A tryptophan on a strand, next to a lysine-rich helix, is the most distinctive residue of this site on the bacterial mRNA interferase YafQ. The binder was a nanobody. All structures and binding effects described here were computed, and none was measured in an experiment.

Target sequence: MVEKGPRYKILWTSQYKKDVKRAKKRNYDMEELYAVISKLANDAPLEDKYRDHALGGNWSGHRELHIKPDWLLVYRKQDDVLILELVRTGTHSDLFDK

Starting nanobody: QVQLVESGGGSVQAGGSLRLSCAASGVTGRITLMGWFRQAPGKQREFVAAIEGSSGSAYYADSVKGRFTITRDNAKNTMYLQMDSLKPEDTAVYYCNAVFVSSDDGVDLYWGQGTQVTVSS

Predicted complex (target, then binder):
């Protein structure tokens, strides 16, 4: 029996929503973001260019990928409950530098 | 409410061709991305192809590059997958999906009921 629908349910943080508004004002190609989200939610393979990797420290349990060299997506997959949480997106400075 | 209906599946001998269609109805927003996934019983779901709504850019899994072609008719809200040089390993239920982005930048995924493709040697 084949499970229908996307593998993961998508949730997002309030900060992700603010980050998306900022990206749109910067005229980022938002379809690139949505394409990678679709792959993540369907558990599809990611190309090596995304450099997808786990984060440590205060970000333990989160992953980061590069939509572009300085356009990051921070997300979390909870495989036990099949949730993909979109946490942050933006430049390295937006997300990590203060 | 968005509904996706696949059609065009069937049985074919290896080396043959099929053309799948996915029609979207109930569309009240913008479809950013449409695509195909496939799954055989007992196997992992596999990405096949996707096409972007605005740019028309197409993406393919390595296993189907050069054999499958995805196109989109925005006037009909319909996406097509031309499958040539079919192999027995292409046997699966094929599901179309669509990515919608709401006005509050939320992302919703919609999924069709699936259409069976069977390729016999």
């Amino acid at each position: 029996m084949v499970e229908k629908g996307p593998r993961y349910k998508i949730l997002w943080t309030s900060q992700y929503k603010k980050d998306v508004k900022r990206a749109k004002k910067r005229n980022y190609d938002m379809e690139e973001l949505y394409a990678v989200i679709s792959k993540l939610a369907n558990d599809a393979p990611l190309e090596d260019k995304y450099r997808d990797h786990a984060l440590g420290g205060n970000w333990s349990g989160h992953r980061e990928l590069h939509i572009k060299p300085d356009w990051l997506l921070v997300y979390r997959k909870q495989d036990d409950v099949l949730i993909l949480e979109l946490v942050r997106t933006g430049t390295h400075s937006d997300l990590f530098d203060k | 409410q968005v509904q996706l209906v696949e059609s065009g599946g069937g049985s074919v001998q290896a080396g043959g061709s099929l053309r799948l269609s996915c029609a979207a109805s109930g569309v009240t927003g913008r479809i950013t991305l449409m695509g195909w996934f496939r799954q055989a019983p007992g196997k992992q779901r596999e990405f096949v192809a996707a096409i972007e709504g605005s740019s028309g850019s197409a993406y393919y899994a390595d296993s189907v590059k050069g054999r499958f072609t995805i196109t989109r008719d925005n006037a009909k809200n319909t996406m097509y997958l031309q499958m040539d040089s079919l192999k027995p390993e292409d046997t699966a239920v094929y599901y179309c999906n669509a990515v919608f982005v709401s006005s509050d930048d939320g992302v919703d995924l919609y999924w069709g009921q699936g259409t069976q493709v069977t390729v016999s040697s």

Numbering runs sequentially along each chain, not by an antibody scheme. Changes were always made in the binder.

## Mutant 1

Swapped into the starting design, Ser102→Arg + Asp105→Tyr was predicted to boost binding greatly. In CDR3, Asp105 had touched target Val20 and formed a salt bridge with target Lys24. Tyr105 lay against target Trp12, Tyr16, Lys17 and Val20, a surface suited to an aromatic ring, and its backbone hydrogen-bonded to Tyr16. Arg102 also reached target Trp12, whereas serine had made no lasting contact.

The pose shifted, and binder Asp104 took over the salt bridge. Neither change can be credited alone, and both were carried forward.

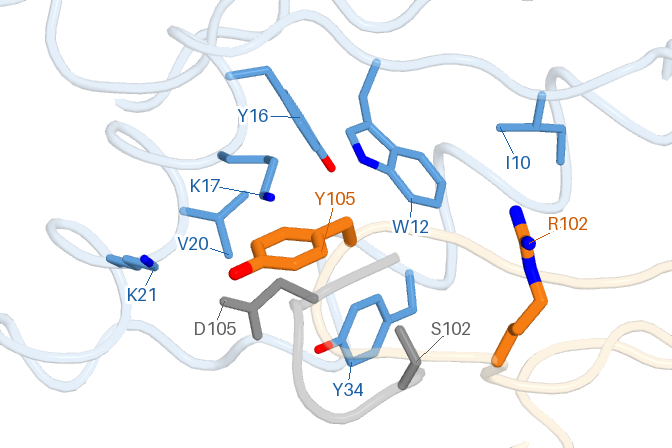
Ser102→Arg + Asp105→Tyr, with old side chains in gray, new ones in orange, and target residues including Trp12, Tyr16 and Val20 in blue. The close-ups each come from a single predicted structure, whose polar contacts are dashed; only those that persist from model to model count as bonds in the text.

## Mutant 2

Val99→Pro + Tyr105→Phe sharply weakened predicted binding and was discarded. CDR3 position 99 still touched target Ser38, while Phe105 kept the backbone hydrogen bond to target Tyr16 but stopped packing against it. Proline lacks a backbone NH and may have disturbed the base of the loop, although the two changes were not separated.

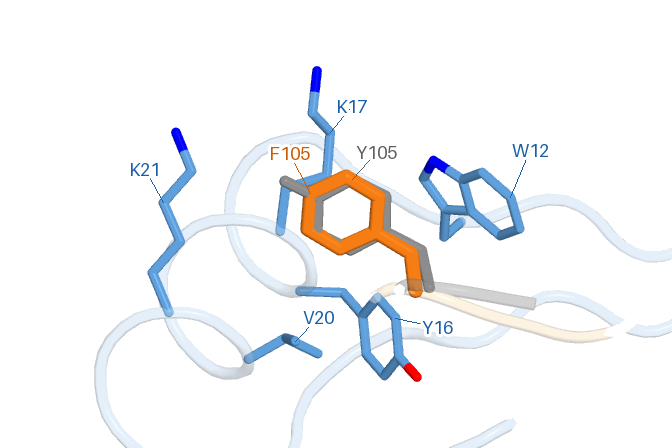
Tyr105→Phe beside target Trp12, Tyr16, Lys17 and Val20.

## Mutant 3

When Leu33→Ile was applied to the binder, modelled binding went down. In CDR1, leucine had reached target Ser38 and Lys39, but isoleucine reached only Ser38, and neighbouring binder Thr32 lost contact with target Tyr34. Branching closer to the backbone probably fitted this spot less well, so leucine stayed.

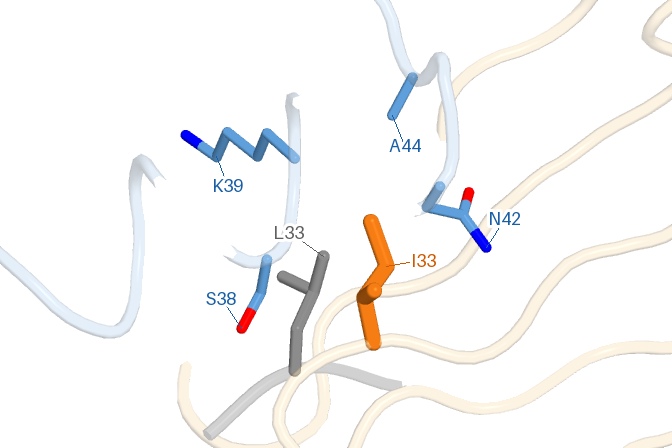
Leu33→Ile near target Ser38 and Lys39.

## Mutant 4

With Thr32→Trp + Glu52→Ala, binding was expected to be far poorer. Thr32 in CDR1 had rested on target Tyr34, and Glu52 in CDR2 had formed a salt bridge with target Lys39. The mutant could not be placed reliably on the target, so its contacts are unknown. Crowding by tryptophan, loss of the charge pair, or both could be responsible. Neither change was kept.

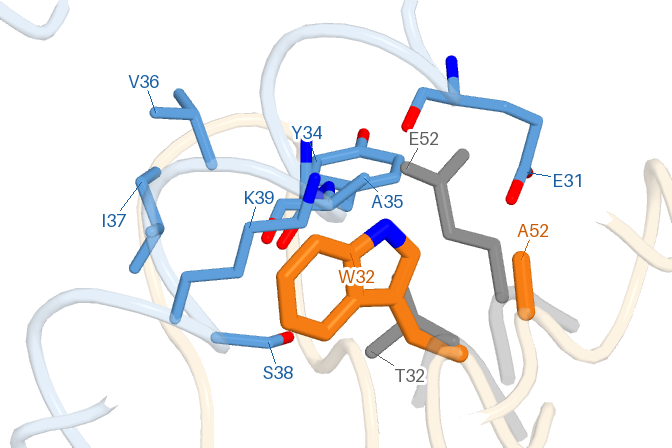
Thr32→Trp + Glu52→Ala laid onto the earlier design's pose, with target Tyr34, Ala35 and Lys39.

## Mutant 5

Introduced into the best design so far, Arg102→Thr + Gly106→Leu severely impaired computed binding and was dropped. Within CDR3, Thr102 gave up arginine's contact with target Trp12, while Leu106 packed against that ring, which glycine had only grazed. The new contact may have been a poor substitute, or the loop may have needed glycine's flexibility.

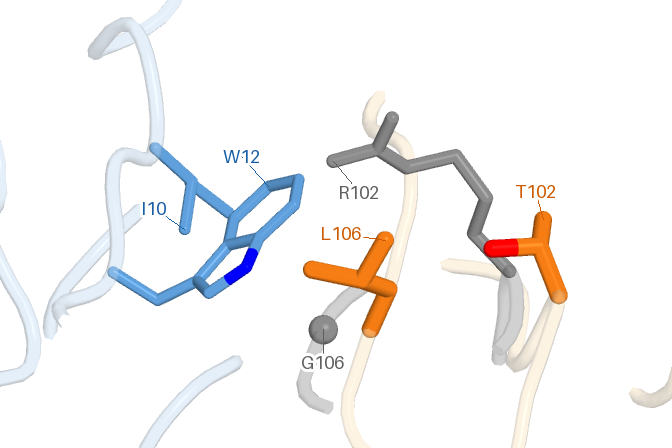
Arg102→Thr + Gly106→Leu next to target Ile10 and Trp12.

## Mutant 6

Thr32→Val + Tyr105→Phe weakened predicted binding and was not kept. Val32 touched target Ala35 as well as Tyr34, and Phe105 retained all of tyrosine's partners. Binder Leu33 lost target Lys39, but otherwise the contacts do little to explain the decline.

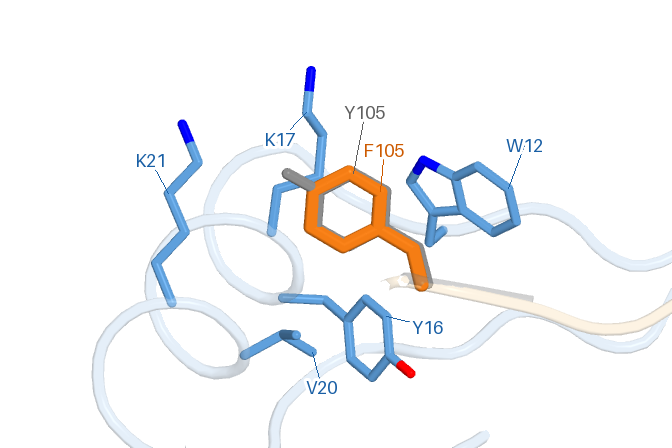
Tyr105→Phe with target Trp12, Tyr16 and Val20.

## Mutant 7

When Glu52→Met + Tyr105→Glu was applied, computed binding fell. Met52 lost the salt bridge to target Lys39 and touched target Glu31 instead. Glu105 left target Trp12 and Tyr16, lying along Val20 and Lys21 and pairing with Lys24 as the pose shifted. The new charge pair apparently did not repay the losses, and both changes were set aside.

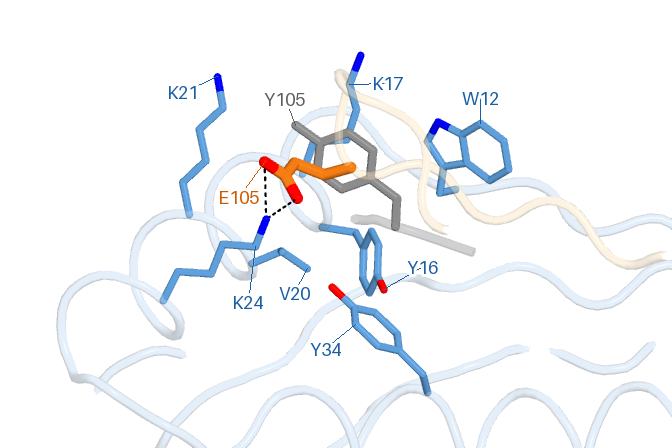
Tyr105→Glu among target Trp12, Val20, Lys21 and Lys24.

## Mutant 8

With Val101→Pro + Tyr105→Phe, binding was predicted to be comparable. Pro101 in CDR3 sat on target Tyr34 as valine had, and Phe105 preserved tyrosine's contacts. This suggests that the hydroxyl was dispensable, at least in this pairing. The best design so far was unchanged.

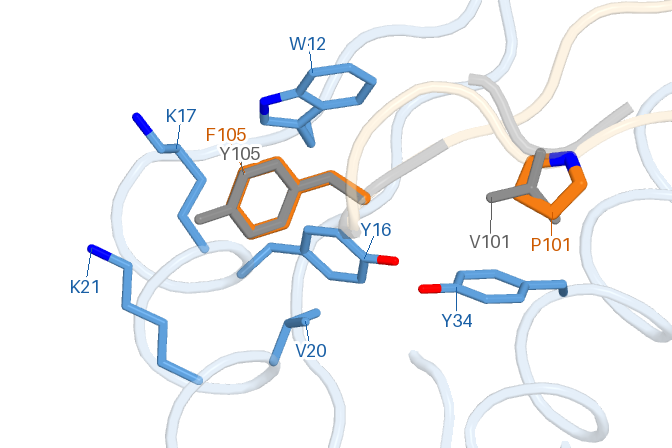
Val101→Pro + Tyr105→Phe near target Trp12, Tyr16 and Tyr34.

## Mutant 9

Swapped into the best design so far, Leu109→Gln boosted modelled binding. This CDR3 leucine had simply leaned on target Ala41 and Asn42. Glutamine kept the Asn42 contact, hydrogen-bonded to the backbone of Ala41, and used its own backbone to bond with target Arg7. An amide can satisfy polar groups that leucine can only cover, which probably explains the gain. Gln109 was carried forward.

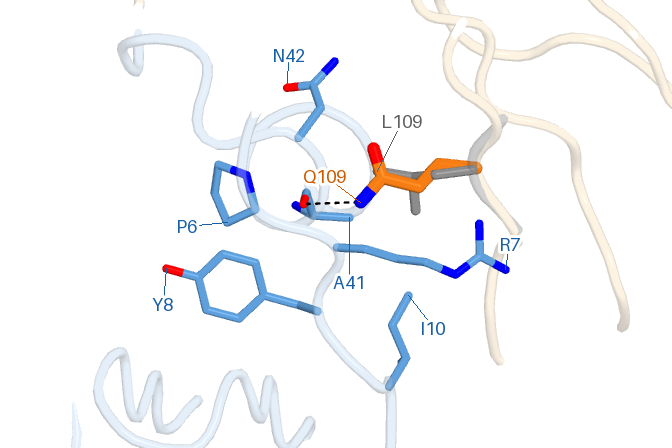
Leu109→Gln beside target Arg7, Ala41 and Asn42.

## Mutant 10

Thr32→Val had essentially no effect on predicted binding. Threonine, which now hydrogen-bonded to the backbone of target Ala35, gave way to a similarly shaped side chain that packed against Ala35 and still touched target Tyr34. The trade seemed about even, and threonine stayed.

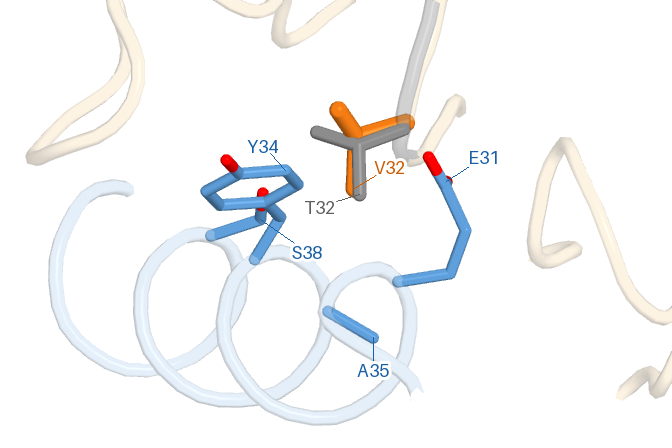
Thr32→Val against target Tyr34 and Ala35.

## Mutant 11

When Thr32→Tyr was applied, computed binding dropped steeply. Threonine had fitted against target Tyr34 and Ala35, but tyrosine yielded no trustworthy pose and was rejected. Together with the tolerated valine and the earlier tryptophan mutant, this suggests too little room for a large ring.

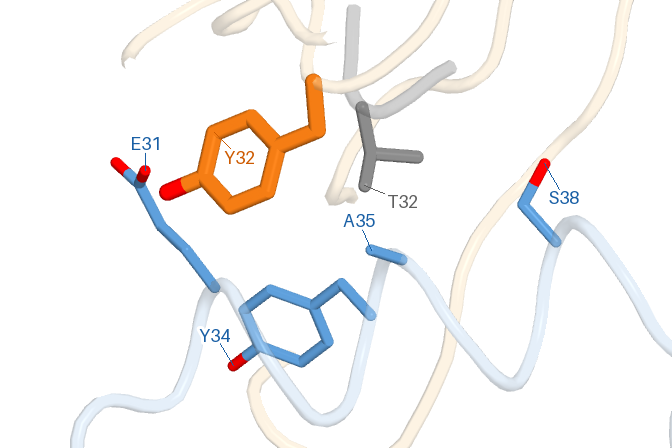
Thr32→Tyr with target Glu31, Tyr34, Ala35 and Ser38.

## Mutant 12

With Asp104→Gly + Tyr105→Trp, binding was expected to be much poorer. Gly104 kept a backbone hydrogen bond to target Tyr34 but lost the salt bridge to target Lys24. Trp105 stayed on the same patch, though it no longer packed against target Tyr16. Lost charge, a looser CDR3 or the bulkier ring could each have contributed. The pair was dropped.

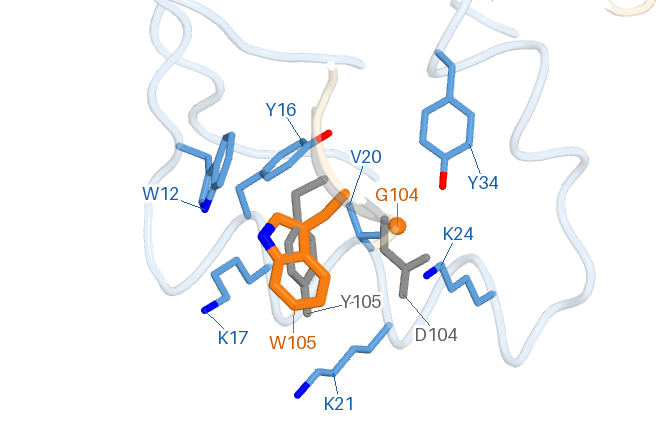
Asp104→Gly + Tyr105→Trp near target Trp12, Tyr16, Lys24 and Tyr34.

## Mutant 13

Placed in the best design so far, Gln109→Asp strongly impaired predicted binding. Aspartate touched only target Pro6, losing the hydrogen bonds to target Arg7 and Ala41. Its side chain is shorter and cannot donate a hydrogen bond to a backbone carbonyl, so polarity alone was apparently not enough. Glutamine stayed.

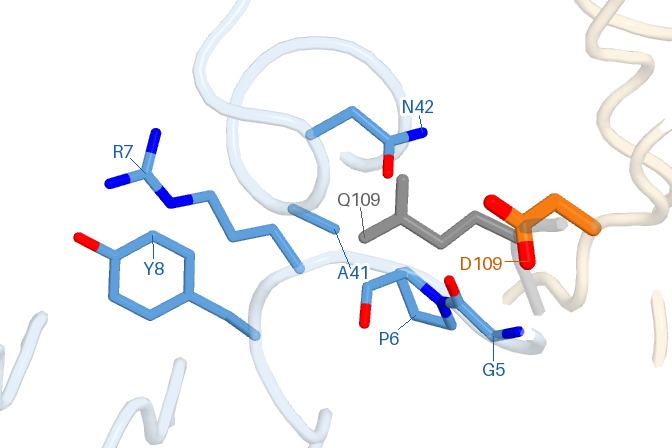
Gln109→Asp among target Pro6, Arg7, Ala41 and Asn42.

## Mutant 14

Tyr105→Gly greatly weakened modelled binding and was discarded. It removed the ring that had covered target Trp12, Tyr16, Lys17 and Val20, and no dependable pose emerged. This single change supports an anchoring role for the ring, though added loop flexibility may also have mattered.

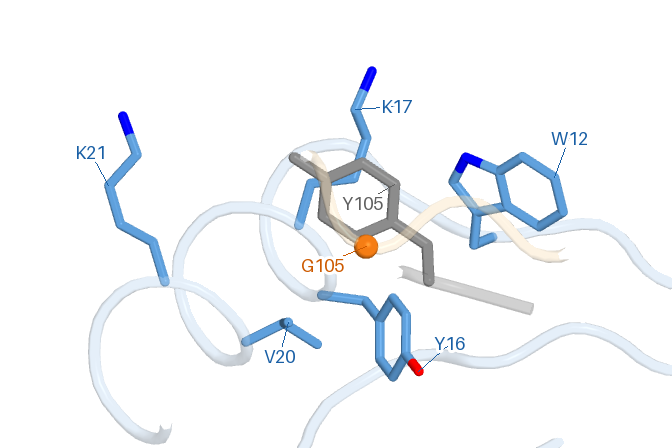
Tyr105→Gly beside target Trp12, Tyr16, Lys17 and Val20.

## Mutant 15

When Leu33→Ala + Ser54→Arg was applied, predicted binding went far down. Ala33 only brushed target Ser38 and no longer reached target Lys39. In CDR2, Arg54 kept serine's contact with target Glu31 and added a salt bridge to target Asp29. Losing leucine is a plausible cause, given the isoleucine result, but arginine was never tested alone. Neither change was kept.

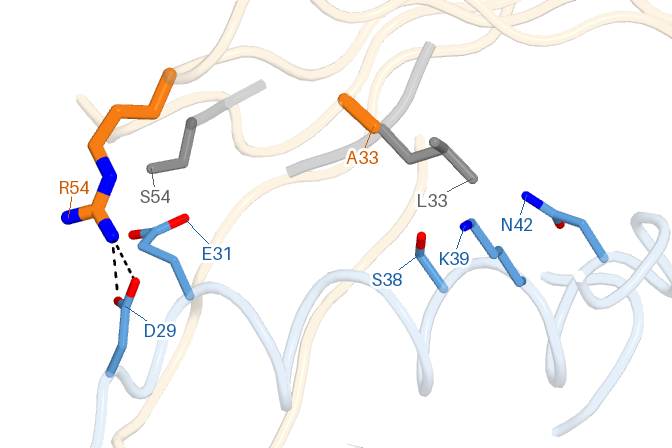
Leu33→Ala + Ser54→Arg with target Asp29, Glu31, Ser38 and Lys39.

## Mutant 16

With Val99→Asn, binding was expected to be about the same. Asparagine still touched target Ser38 and added a hydrogen bond to target Asn42, but binder Gln109 lost its contact with that residue. Gains and losses may have cancelled, and valine was retained.

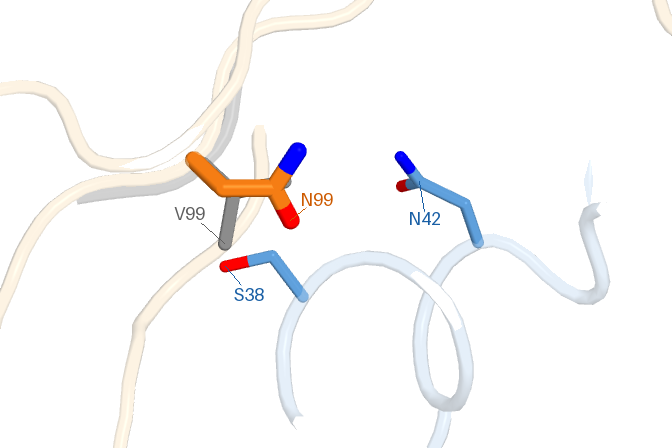
Val99→Asn next to target Ser38 and Asn42.

## Mutant 17

Swapped into the best design so far, Glu52→Leu badly impaired computed binding and was rejected. Leucine lost the salt bridge to target Lys39 and scarcely reached target Ala35, while binder Leu33 and Tyr59 also lost contacts. Glutamate had sat near the like charge of target Glu47, but its pairing with Lys39 seemingly outweighed that repulsion.

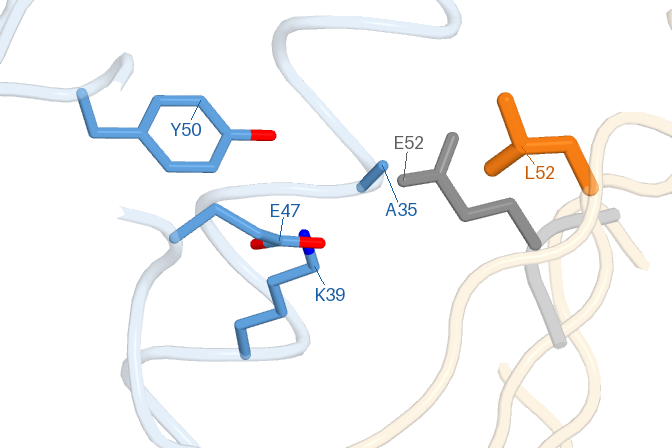
Glu52→Leu near target Ala35, Lys39 and Glu47.

## What the predictions favor

The best design overall was mutant 9, carrying Ser102→Arg + Asp105→Tyr + Leu109→Gln. It had a confidently modelled interface and was predicted to bind far better than the start.

Final nanobody: QVQLVESGGGSVQAGGSLRLSCAASGVTGRITLMGWFRQAPGKQREFVAAIEGSSGSAYYADSVKGRFTITRDNAKNTMYLQMDSLKPEDTAVYYCNAVFVRSDYGVDQYWGQGTQVTVSS

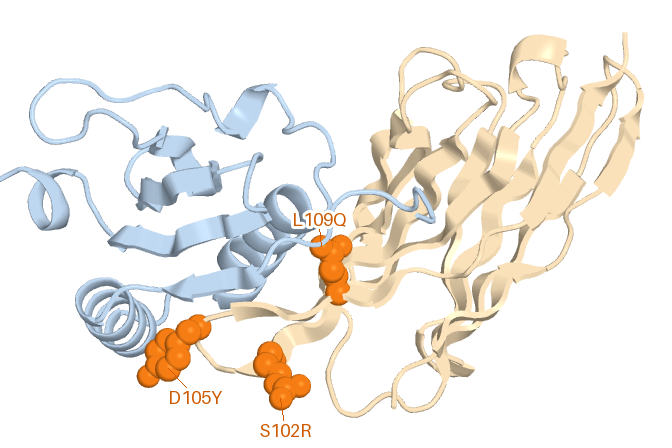
The whole final complex, with the target in pale blue, the binder in pale orange, and side chains that differ from the start as orange spheres.

The predictions favor an aromatic ring at binder position 105, against target Trp12, Tyr16, Lys17 and Val20. Tyrosine is the best-supported choice, since phenylalanine held level in only one of its pairings. Single changes also support glutamine at 109 for hydrogen bonding to the backbone of target Ala41, glutamate at 52 opposite target Lys39, and leucine at 33 across target Ser38 and Lys39. Binder Arg102, Asp104 and Gly106 look worth keeping, although they were only changed in pairs.

Binder position 32 is best kept small, as threonine or valine, and position 99 accepted valine or asparagine. The predictions argue against large rings at 32, glycine or an acid at 105, aspartate at 109, removing the charge at 52 and, less certainly, proline at 99.